At the centre of this binding site lies a methionine on the surface of a helix: long, flexible, greasy, and surrounded by charged neighbours. A binder has to cover that oily spot while also satisfying the charges around it. The target is an ANTAR domain-containing protein from Eubacteriales, and the sequence shown may be only one domain of it.

Target sequence: MTGIIVALPKPEDAKNLKNLLMRNGISVTGACTTGAQAIALADGLNEGIIICGYKLADMIYAQLHQDMPPGFEMLLIVSQHIIGGGMVQGGIMCLSMPLKVHDLINTVDMMTRAIERKRRRQKSKPKERSNEEIRLIKDAKEVLMNRNHMTEDEAHKYIQKCSMDSGTNLVETAQMVLTMMKG

The starting design is a minibinder of 67 residues built from four helices.

Starting binder: MREEFLRELREAKGDEEYEEAALRFLMRFFGVSPESARARFRFLKRQGMSPEEILAFLAAMFELRER

Co-folded model of the target and the binder:
């Protein structure tokens, strides 16, 4: 499970962001005001996201980024003038203030899905599929057969190849195919 | 966009073309600058994805985000 840690220098801001994420269906492991607290929370986890501001009560974002445990990624919330001024390290994902809820949720969702995908690829054998998952795979094959003139065998192999090439499981690949083929 | 994703998955001729497609979709999907799209692409690469895998990953996200 991907841990989400909110680290902002003002306690009310950290609490408000945690509540916003939770209202939008994103579980938050903890909210804190210092980089040291964020590291302590992260040390208890295998992987996750630290959402933080430019400066915390005890350090700046760059120190926290350097000191994060392995498996953690940073999402930095900063003013537009800091981004435009080139003051942020390359490769760190940023959101600008004023923060749009949609942008925050979509970005956290992307990061979480990507981190969980990596974990599943490292560990998994395919687990049992629900009836809904079996139907998704079947529906994706049928769309490929009807729209792309594939046999069932060709559609099955196509989905398998996409799954292997993208590093997604068959259910995720099937959903992608259905999304891309429906207009 | 949907047929565009499928075409790019089948027809791109190497990582450079996959990367360009992924960056276009990142900018469109998140409504962000090219610089922000590149940061997102680099994040996805750090998760162990090839450019082709990133494009497929983004296609799956379009469905889950709803239009």
């Amino acid at each position: 499970m991907t841990g989400i840690i909110v680290a902002l220098p003002k306690p009310e801001d950290a609490k408000n962001l945690k509540n916003l994420l939770m209202r939008n269906g994103i579980s938050v492991t903890g909210a804190c005001t210092t980089g040291a607290q964020a590291i302590a929370l992260a040390d208890g986890l295998n992987e996750g996201i630290i959402i933080c501001g430019y400066k915390l009560a005890d350090m700046i974002y760059a120190q926290l980024h350097q000191d994060m445990p392995p498996g953690f990624e940073m999402l930095l919330i900063v003013s537009q003038h800091i981004i435009g001024g080139g003051m942020v390290q390359g490769g760190i994902m940023c959101l600008s203030m004023p923060l749009k809820v949609h942008d925050l949720i979509n970005t956290v969702d992307m990061m979480t899905r990507a981190i969980e995908r990596k974990r599943r690829r490292q560990k998994s054998k395919p687990k049992e599929r629900s009836n809904e998952e079996i139907r998704l795979i079947k529906d994706a094959k049928e769309v490929l057969m009807n729209r792309n003139h594939m046999t069932e065998d060709e559609a099955h192999k196509y989905i398998q190849k996409c799954s292997m090439d993208s590093g997604t499981n068959l259910v995720e690949t099937a959903q992608m195919v259905l999304t891309m083929m429906k207009g | 966009m949907r047929e565009e994703f499928l075409r790019e998955l089948r027809e791109a001729k190497g990582d450079e073309e996959y990367e360009e497609a992924a960056l276009r979709f990142l900018m469109r999907f998140f409504g962000v600058s090219p610089e922000s799209a590149r940061a997102r692409f680099r994040f996805l690469k750090r998760q162990g994805m090839s450019p082709e895998e990133i494009l497929a990953f983004l296609a799956a996200m379009f469905e889950l985000r709803e239009r």

The methionine is the target's M110. In the starting design, the binder's F30, R40, F43, L44, F57 and M61 all pack against it. Around it lie the target's E73 and D103, both acidic, and its R113, R117 and R121, all basic. Every structure and every binding effect described here is computed, not measured in a laboratory.

## Trial 1: F57M

F57 sits on the binder's helix 4, where its ring packs on the target's M110, R113 and A114. The substitution replaces the ring with a slender, flexible chain. The F57M variant seems, by prediction, to diminish affinity severely, so the starting design remains the running best. M57 touches only R113, the pose shifts, and the binder's F43 loses A114. The likely reason is that methionine covers this patch less fully than a broad aromatic ring.

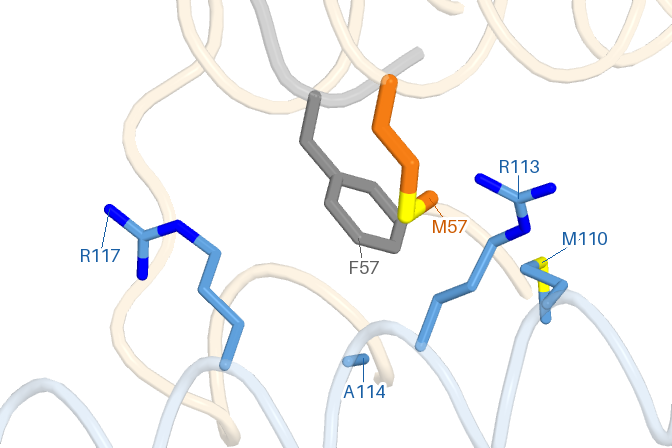
Close-up of F57M, with the old side chain in gray, the new one in orange, and the target's M110, R113, A114 and R117 in blue. Each close-up shows one of several predicted models, with close polar atoms joined by dashes; a bond that most other predictions lack is treated as absent in the text.

## Trial 2: R46H/E52D/R67Q

R46, on helix 3, forms a salt bridge with the target's E73 and a hydrogen bond to the backbone of G91. E52 and R67 have no steady contact with the target. The R46H/E52D/R67Q mutant should, by prediction, bind the target less avidly than the running best, which stays in place. H46 packs on G91 but no longer pairs with E73, and both F43 and Q47 lose A114. Histidine is shorter and carries less positive charge than arginine, which probably contributes, though the three substitutions cannot be separated.

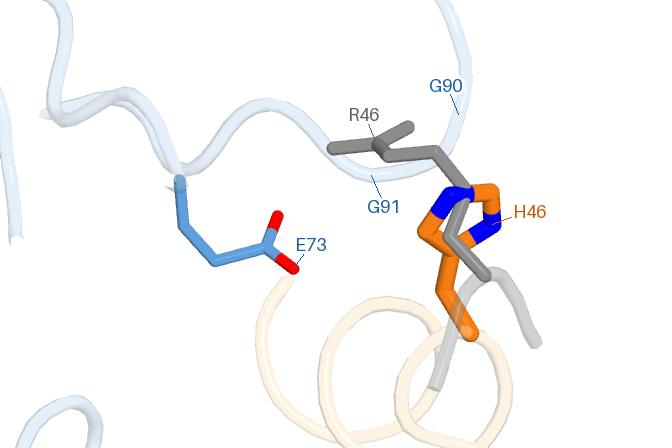
Close-up of R46H, with the target's E73, G90 and G91.

## Trial 3: E53L/A59R/R65N

E53, on helix 4, bridges to the target's R117 and R121 and packs on D165 and S166. A59 packs on M180, and R65 packs on N106 and hydrogen-bonds to it. Introducing E53L/A59R/R65N into the binder is predicted to lower its affinity by a large margin, and the running best does not change. The variant's placement on the target is too uncertain for new contacts to be read. Losing the negative charge opposite two arginines is a plausible cause, but the other two substitutions may share it.

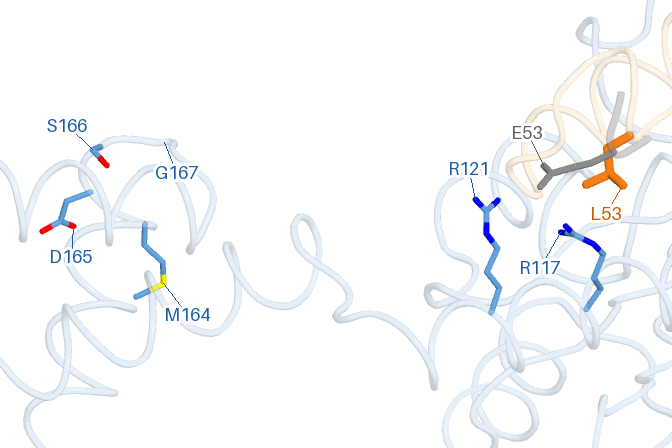
Close-up of E53L, with the target's R117, R121, M164, D165, S166 and G167.

## Trial 4: F43W

F43, on helix 3, packs on the target's E73, M93, M110, M111 and A114. The substitution exchanges one aromatic side chain for a larger one. For the F43W variant, the prediction is that it binds the target better, and it becomes the running best. W43 keeps all of those contacts except M110. Elsewhere the binder's R40 gains a salt bridge with D103, F29 reaches N106 and F30 reaches T107, while R46 loses both its bridge to E73 and its bond to G91. The larger aromatic surface probably helps, and the shifted pose may add to it.

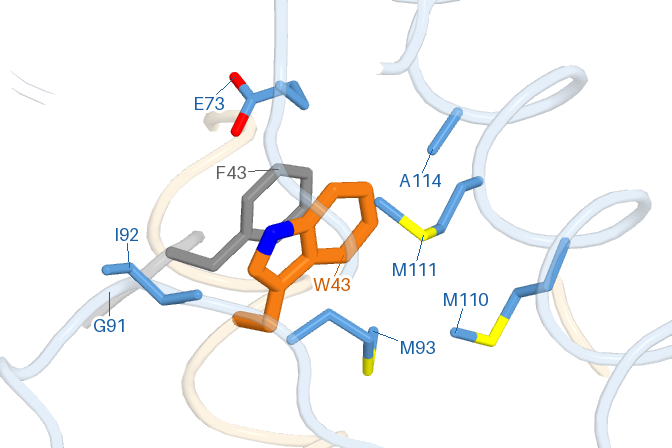
Close-up of F43W, with the target's E73, G91, I92, M93, M110, M111 and A114.

## Trial 5: A12W/R40L/E53Y

In the running best, R40 packs on M93, bridges to D103 and hydrogen-bonds to T107, while E53 bridges to R117 and R121. A12 lies in a loop away from the target. On A12W/R40L/E53Y in this binder, the model expects looser binding, and F43W stays the running best. L40 packs on M93, T107 and M110, and Y53 packs on R117 and hydrogen-bonds to it, in a different overall pose. Two charged side chains have become uncharged, a likely cost beside D103 and the arginines, though the trial cannot say which matters more.

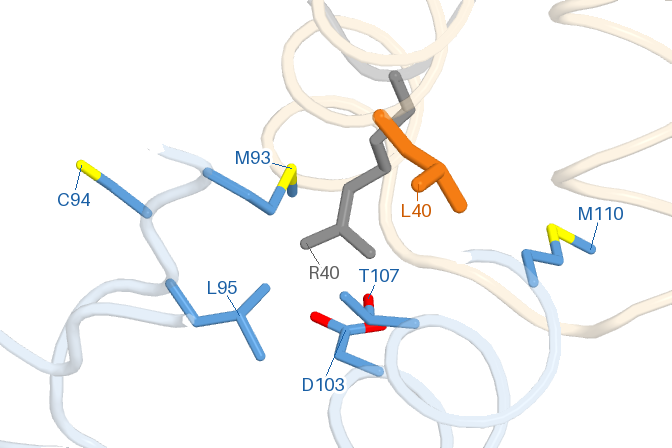
Close-up of R40L, with the target's M93, C94, L95, D103, T107 and M110.

## Trial 6: E3R/V32I/R40K

R40 again holds M93, D103 and T107. E3 has no steady contact with the target, and V32 only grazes D103. The reading here is a probable gain in predicted affinity, and all three substitutions are carried forward with W43 as the new running best. K40 keeps the salt bridge with D103, the hydrogen bond to T107 and the packing on M93, and adds M110. F29 gains a backbone hydrogen bond to H102 and M61 reaches D109, while R65 loses a salt bridge with D109. Lysine preserves the positive charge, which fits the result, but the separate shares of the three substitutions are unknown.

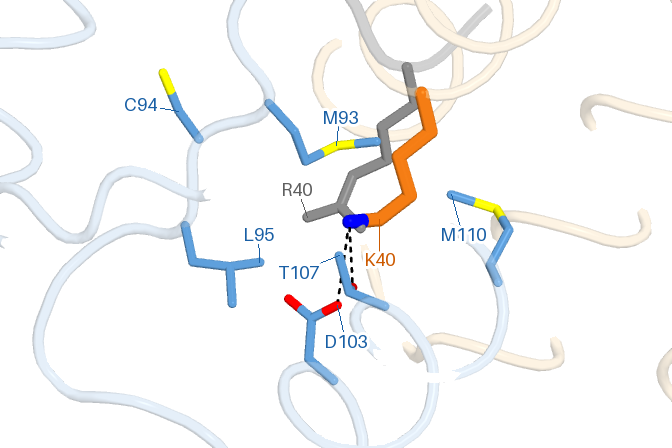
Close-up of R40K, with the target's M93, C94, L95, D103, T107 and M110.

## Trial 7: E17G

E17 is on helix 2, with no steady contact with the target. The E17G variant seems, by prediction, to leave affinity intact, and the running best is retained. G17 also touches nothing on the target, and the only recorded change is that Q47 now packs on K118. A position this far from the interface probably has little direct say in binding.

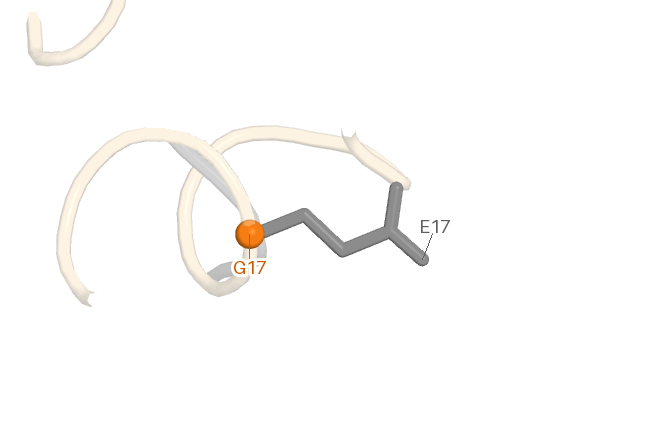
Close-up of E17G, with the old binder laid onto the new pose and no target residue close enough to be drawn.

## Trial 8: L44K

L44, on helix 3, packs on M110. The substitution puts a charged amine at the end of a long chain there. The L44K mutant should, by prediction, bind the target far less avidly than the running best, which is kept. No trustworthy placement emerges, so K44's contacts cannot be described. A positive charge is probably a poor partner for the nonpolar side chain of M110.

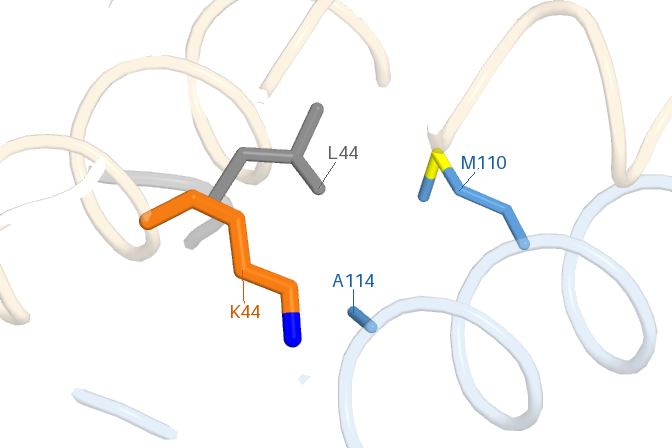
Close-up of L44K, with the variant laid onto the earlier design's pose and the target's M110 and A114 drawn.

## Trial 9: L44I/E53D/L58I

L44 packs on M110, E53 bridges to R117 and R121, and L58 on helix 4 only grazes M110. Introducing L44I/E53D/L58I is predicted to lower the binder's affinity greatly, leaving the running best as it is. I44 still packs on M110, but D53 holds only R117, and I58 has no steady contact. K40 also loses M110, and M61 loses D109. Aspartate is shorter than glutamate, which may explain the lost partner, though the combined drop cannot be assigned to one substitution.

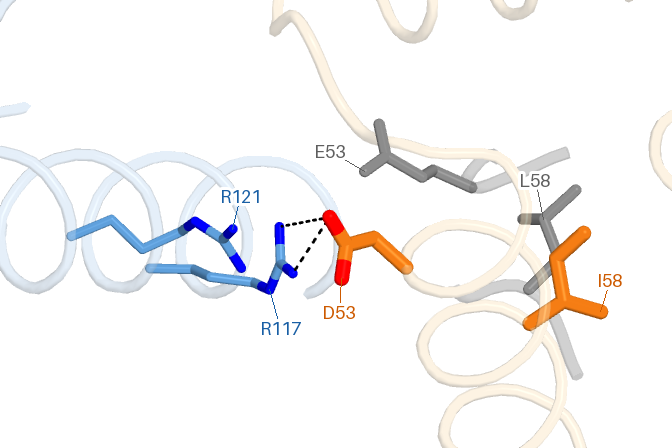
Close-up of E53D and L58I, with the old binder laid onto the new pose and the target's R117 and R121 drawn.

## Trial 10: A39Q

A39, on helix 3, has no steady contact with the target. Glutamine brings a longer, polar side chain. For the A39Q variant, the prediction is binding about equal to the running best, which is not replaced. Q39 packs on C94 and hydrogen-bonds to its backbone, and R65 regains a salt bridge with D109. The contacts alone do not explain why these additions bring no predicted benefit.

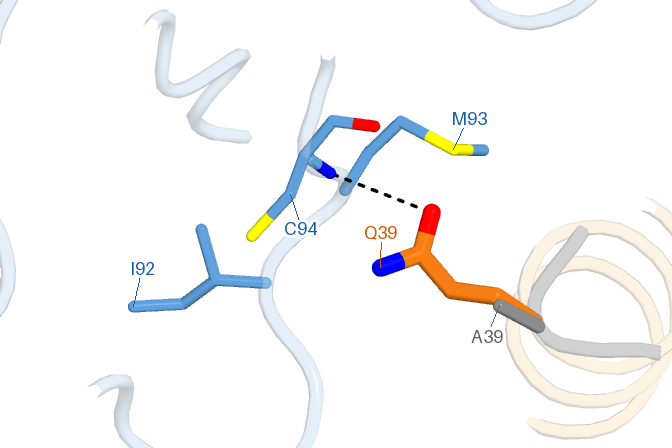
Close-up of A39Q, with the target's I92, M93 and C94.

## Trial 11: K40Y

K40 packs on M93 and M110, bridges to D103 and hydrogen-bonds to T107. Tyrosine offers a ring and a hydroxyl but no positive charge. On K40Y in this binder, the model expects looser binding, so K40 stays in the running best. Y40 keeps M93, M110 and T107 but loses the bridge to D103. F29 also loses its backbone bond to H102, and M61 its contact with D109. The missing charge opposite D103 is the likeliest reason.

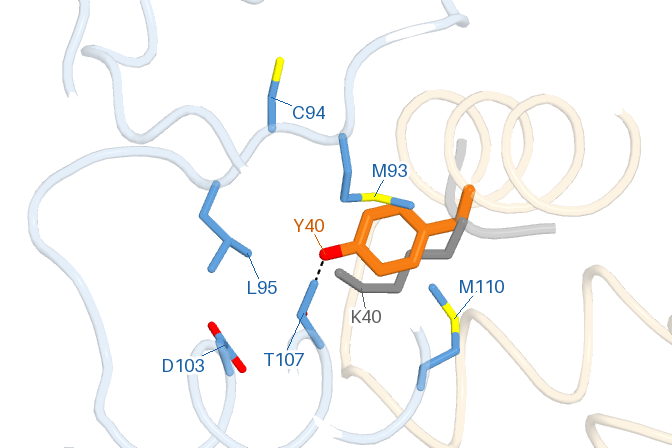
Close-up of K40Y, with the target's M93, C94, L95, D103, T107 and M110.

## Trial 12: F29I/I32V/W43F

F29, on helix 2, packs on N106 and makes a backbone hydrogen bond to H102. I32 grazes D103, and W43 packs on E73, M93, M111 and A114. The reading here is a probable loss in predicted affinity, and the running best stands. I29 keeps only backbone hydrogen bonds, to H102 and N106. F43 regains M110 but gives up A114, and K40 loses its bond to T107. Less aromatic surface at two positions is a reasonable explanation, with their shares unresolved.

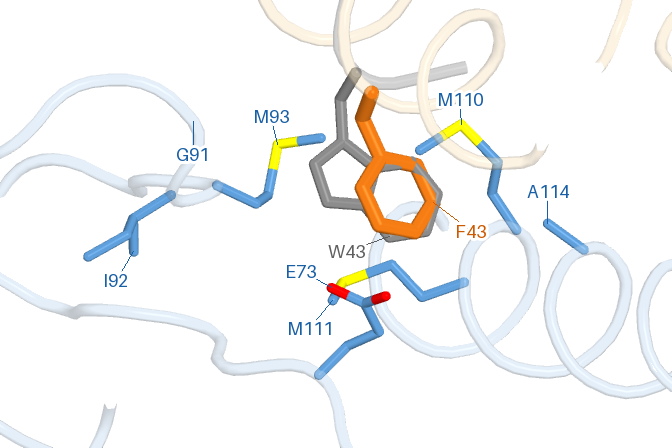
Close-up of W43F, with the target's E73, G91, I92, M93, M110, M111 and A114.

## Trial 13: M49L

M49, in the loop before helix 4, packs on A114 and R117. The M49L variant seems, by prediction, to leave affinity intact, and the running best keeps M49. L49 retains R117 but not A114, and E53 loses R121, while M61 gains N106 and R65 gains D109. The two side chains are similar in size and both nonpolar, which probably accounts for the small effect.

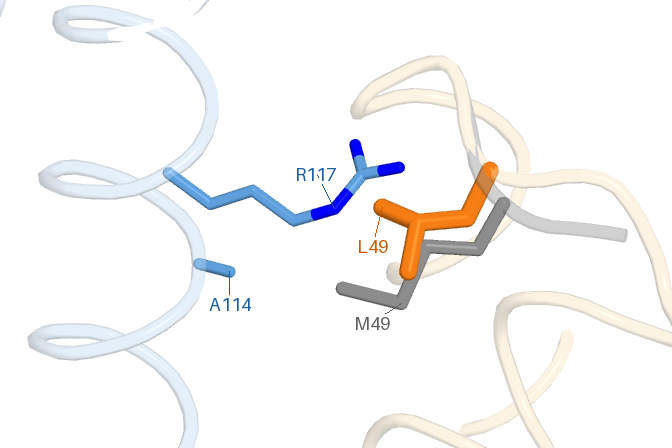
Close-up of M49L, with the target's A114 and R117.

## Trial 14: L44F

L44 packs on M110, and the substitution gives it a larger, aromatic replacement. The L44F mutant should, by prediction, bind the target less avidly than the running best, which is unchanged. F44 still packs on M110, and W43 gains a hydrogen bond to E73, but K40 loses M110, F29 its bond to H102 and Q47 its bond to K118. The extra bulk probably disturbs the neighbours.

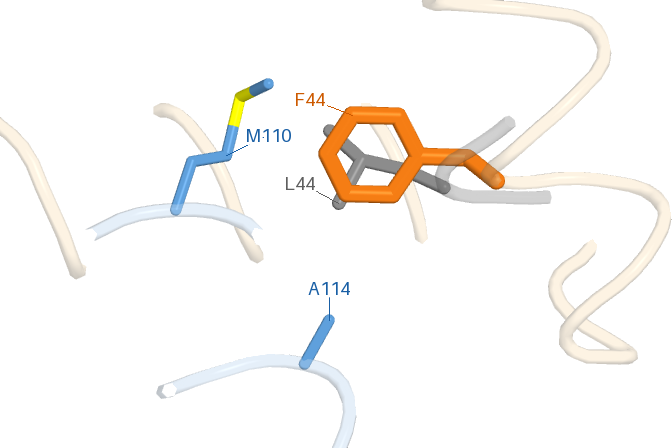
Close-up of L44F, with the target's M110 and A114.

## Trial 15: M49L/E53S/M61L

M49 packs on A114 and R117, E53 bridges to R117 and R121, and M61, on helix 4, packs on D109, M110 and R113. Introducing M49L/E53S/M61L is predicted to lower the binder's affinity sharply, and the running best remains. The variant has no dependable placement from which to read contacts. Serine cannot supply glutamate's negative charge, a likely contributor, although M61L could also matter.

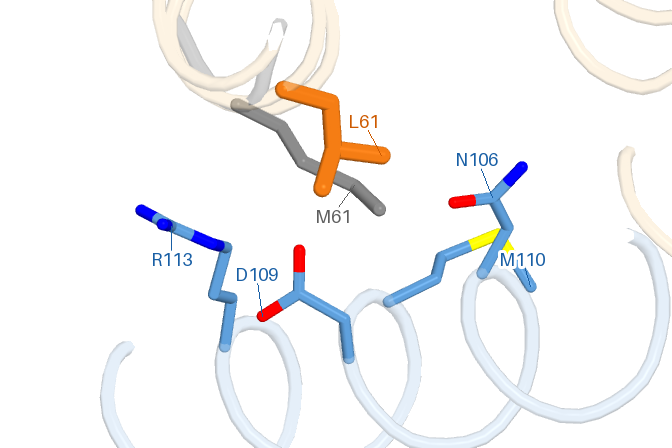
Close-up of M61L, with the variant laid onto the earlier design's pose and the target's N106, D109, M110 and R113 drawn.

## Trial 16: L26K/F29A/F30H

On helix 2, F30 packs on N106, T107 and M110, F29 packs on N106 and bonds through its backbone to H102, and L26 grazes M110. For the L26K/F29A/F30H variant, the prediction is much weaker binding, and the running best holds. K26 and A29 have no steady contact, and H30 only grazes H102. The loss of nonpolar and aromatic surface across the helix is the probable cause, not traceable to a single position.

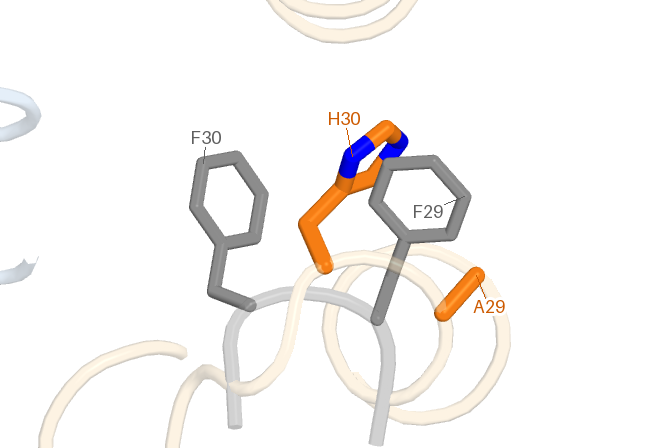
Close-up of F30H and F29A, with the old binder laid onto the new pose and no target residue close enough to be drawn.

## Trial 17: F57W

F57 now packs on M110, R113, A114 and R117. Tryptophan keeps the aromatic character but is larger. On F57W in this binder, the model expects looser binding, and the running best retains F57. W57 loses R117, the pose shifts, M49 loses A114 and M61 loses D109. The larger ring system is probably too big to fit here without displacing its surroundings.

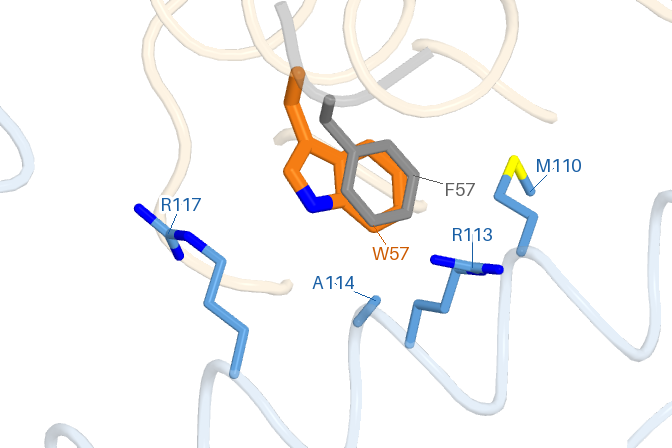
Close-up of F57W, with the target's M110, R113, A114 and R117.

## Trial 18: F29H/F30Y/K40W

F29 and F30 hold H102, N106, T107 and M110 as before, and K40 bridges to D103. The reading here is a probable large loss in predicted affinity, and the running best is not displaced. H29 has no steady contact, and Y30 keeps only a backbone hydrogen bond to H102. W40 packs on M93, N106, T107 and M110 and still bonds to T107, but has no bridge to D103. Lost charge at position 40 and lost packing on helix 2 both fit the result, and they cannot be told apart.

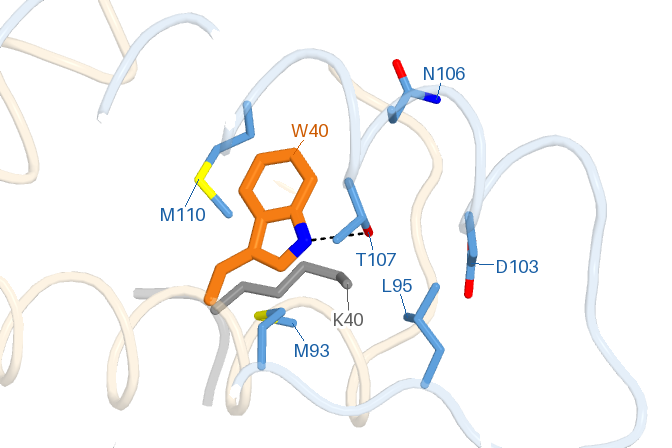
Close-up of K40W, with the target's M93, L95, D103, N106, T107 and M110.

## What this target wants from a binder

The overall best design is the variant from trial 6, which carries E3R, V32I, R40K and F43W and is predicted to bind better than the starting design.

Final binder: MRREFLRELREAKGDEEYEEAALRFLMRFFGISPESARAKFRWLKRQGMSPEEILAFLAAMFELRER

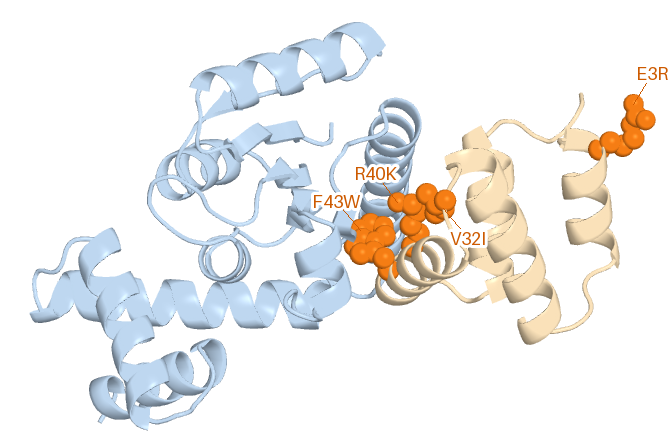
The whole final complex, with the target in pale blue, the binder in pale orange, and the side chains that differ from the start as orange spheres.

The predictions favor a nonpolar cover over M110 with charges matched around it. Position 57 wants phenylalanine: methionine and tryptophan each fare worse alone. Position 43 favors tryptophan, whose gain over phenylalanine is seen in isolation. Position 44 wants leucine, since lysine is far worse and phenylalanine worse; isoleucine is tested only in company.

Position 40 favors a positive charge facing D103. Tyrosine alone is worse, and leucine and tryptophan appear only in losing combinations. Whether lysine itself beats arginine remains open. Position 53 probably wants glutamate facing R117 and R121, but its replacements always arrive with other substitutions. The same doubt applies to the phenylalanines at 29 and 30, and to R46, whose bridge to E73 is already lost in the improved F43W variant.

Position 49 accepts methionine or leucine, and positions 17 and 39 tolerate the single changes tried. What to avoid, on these predictions, is a charge against M110 at position 44, oversized rings at 44 and 57, and the loss of positive charge beside D103.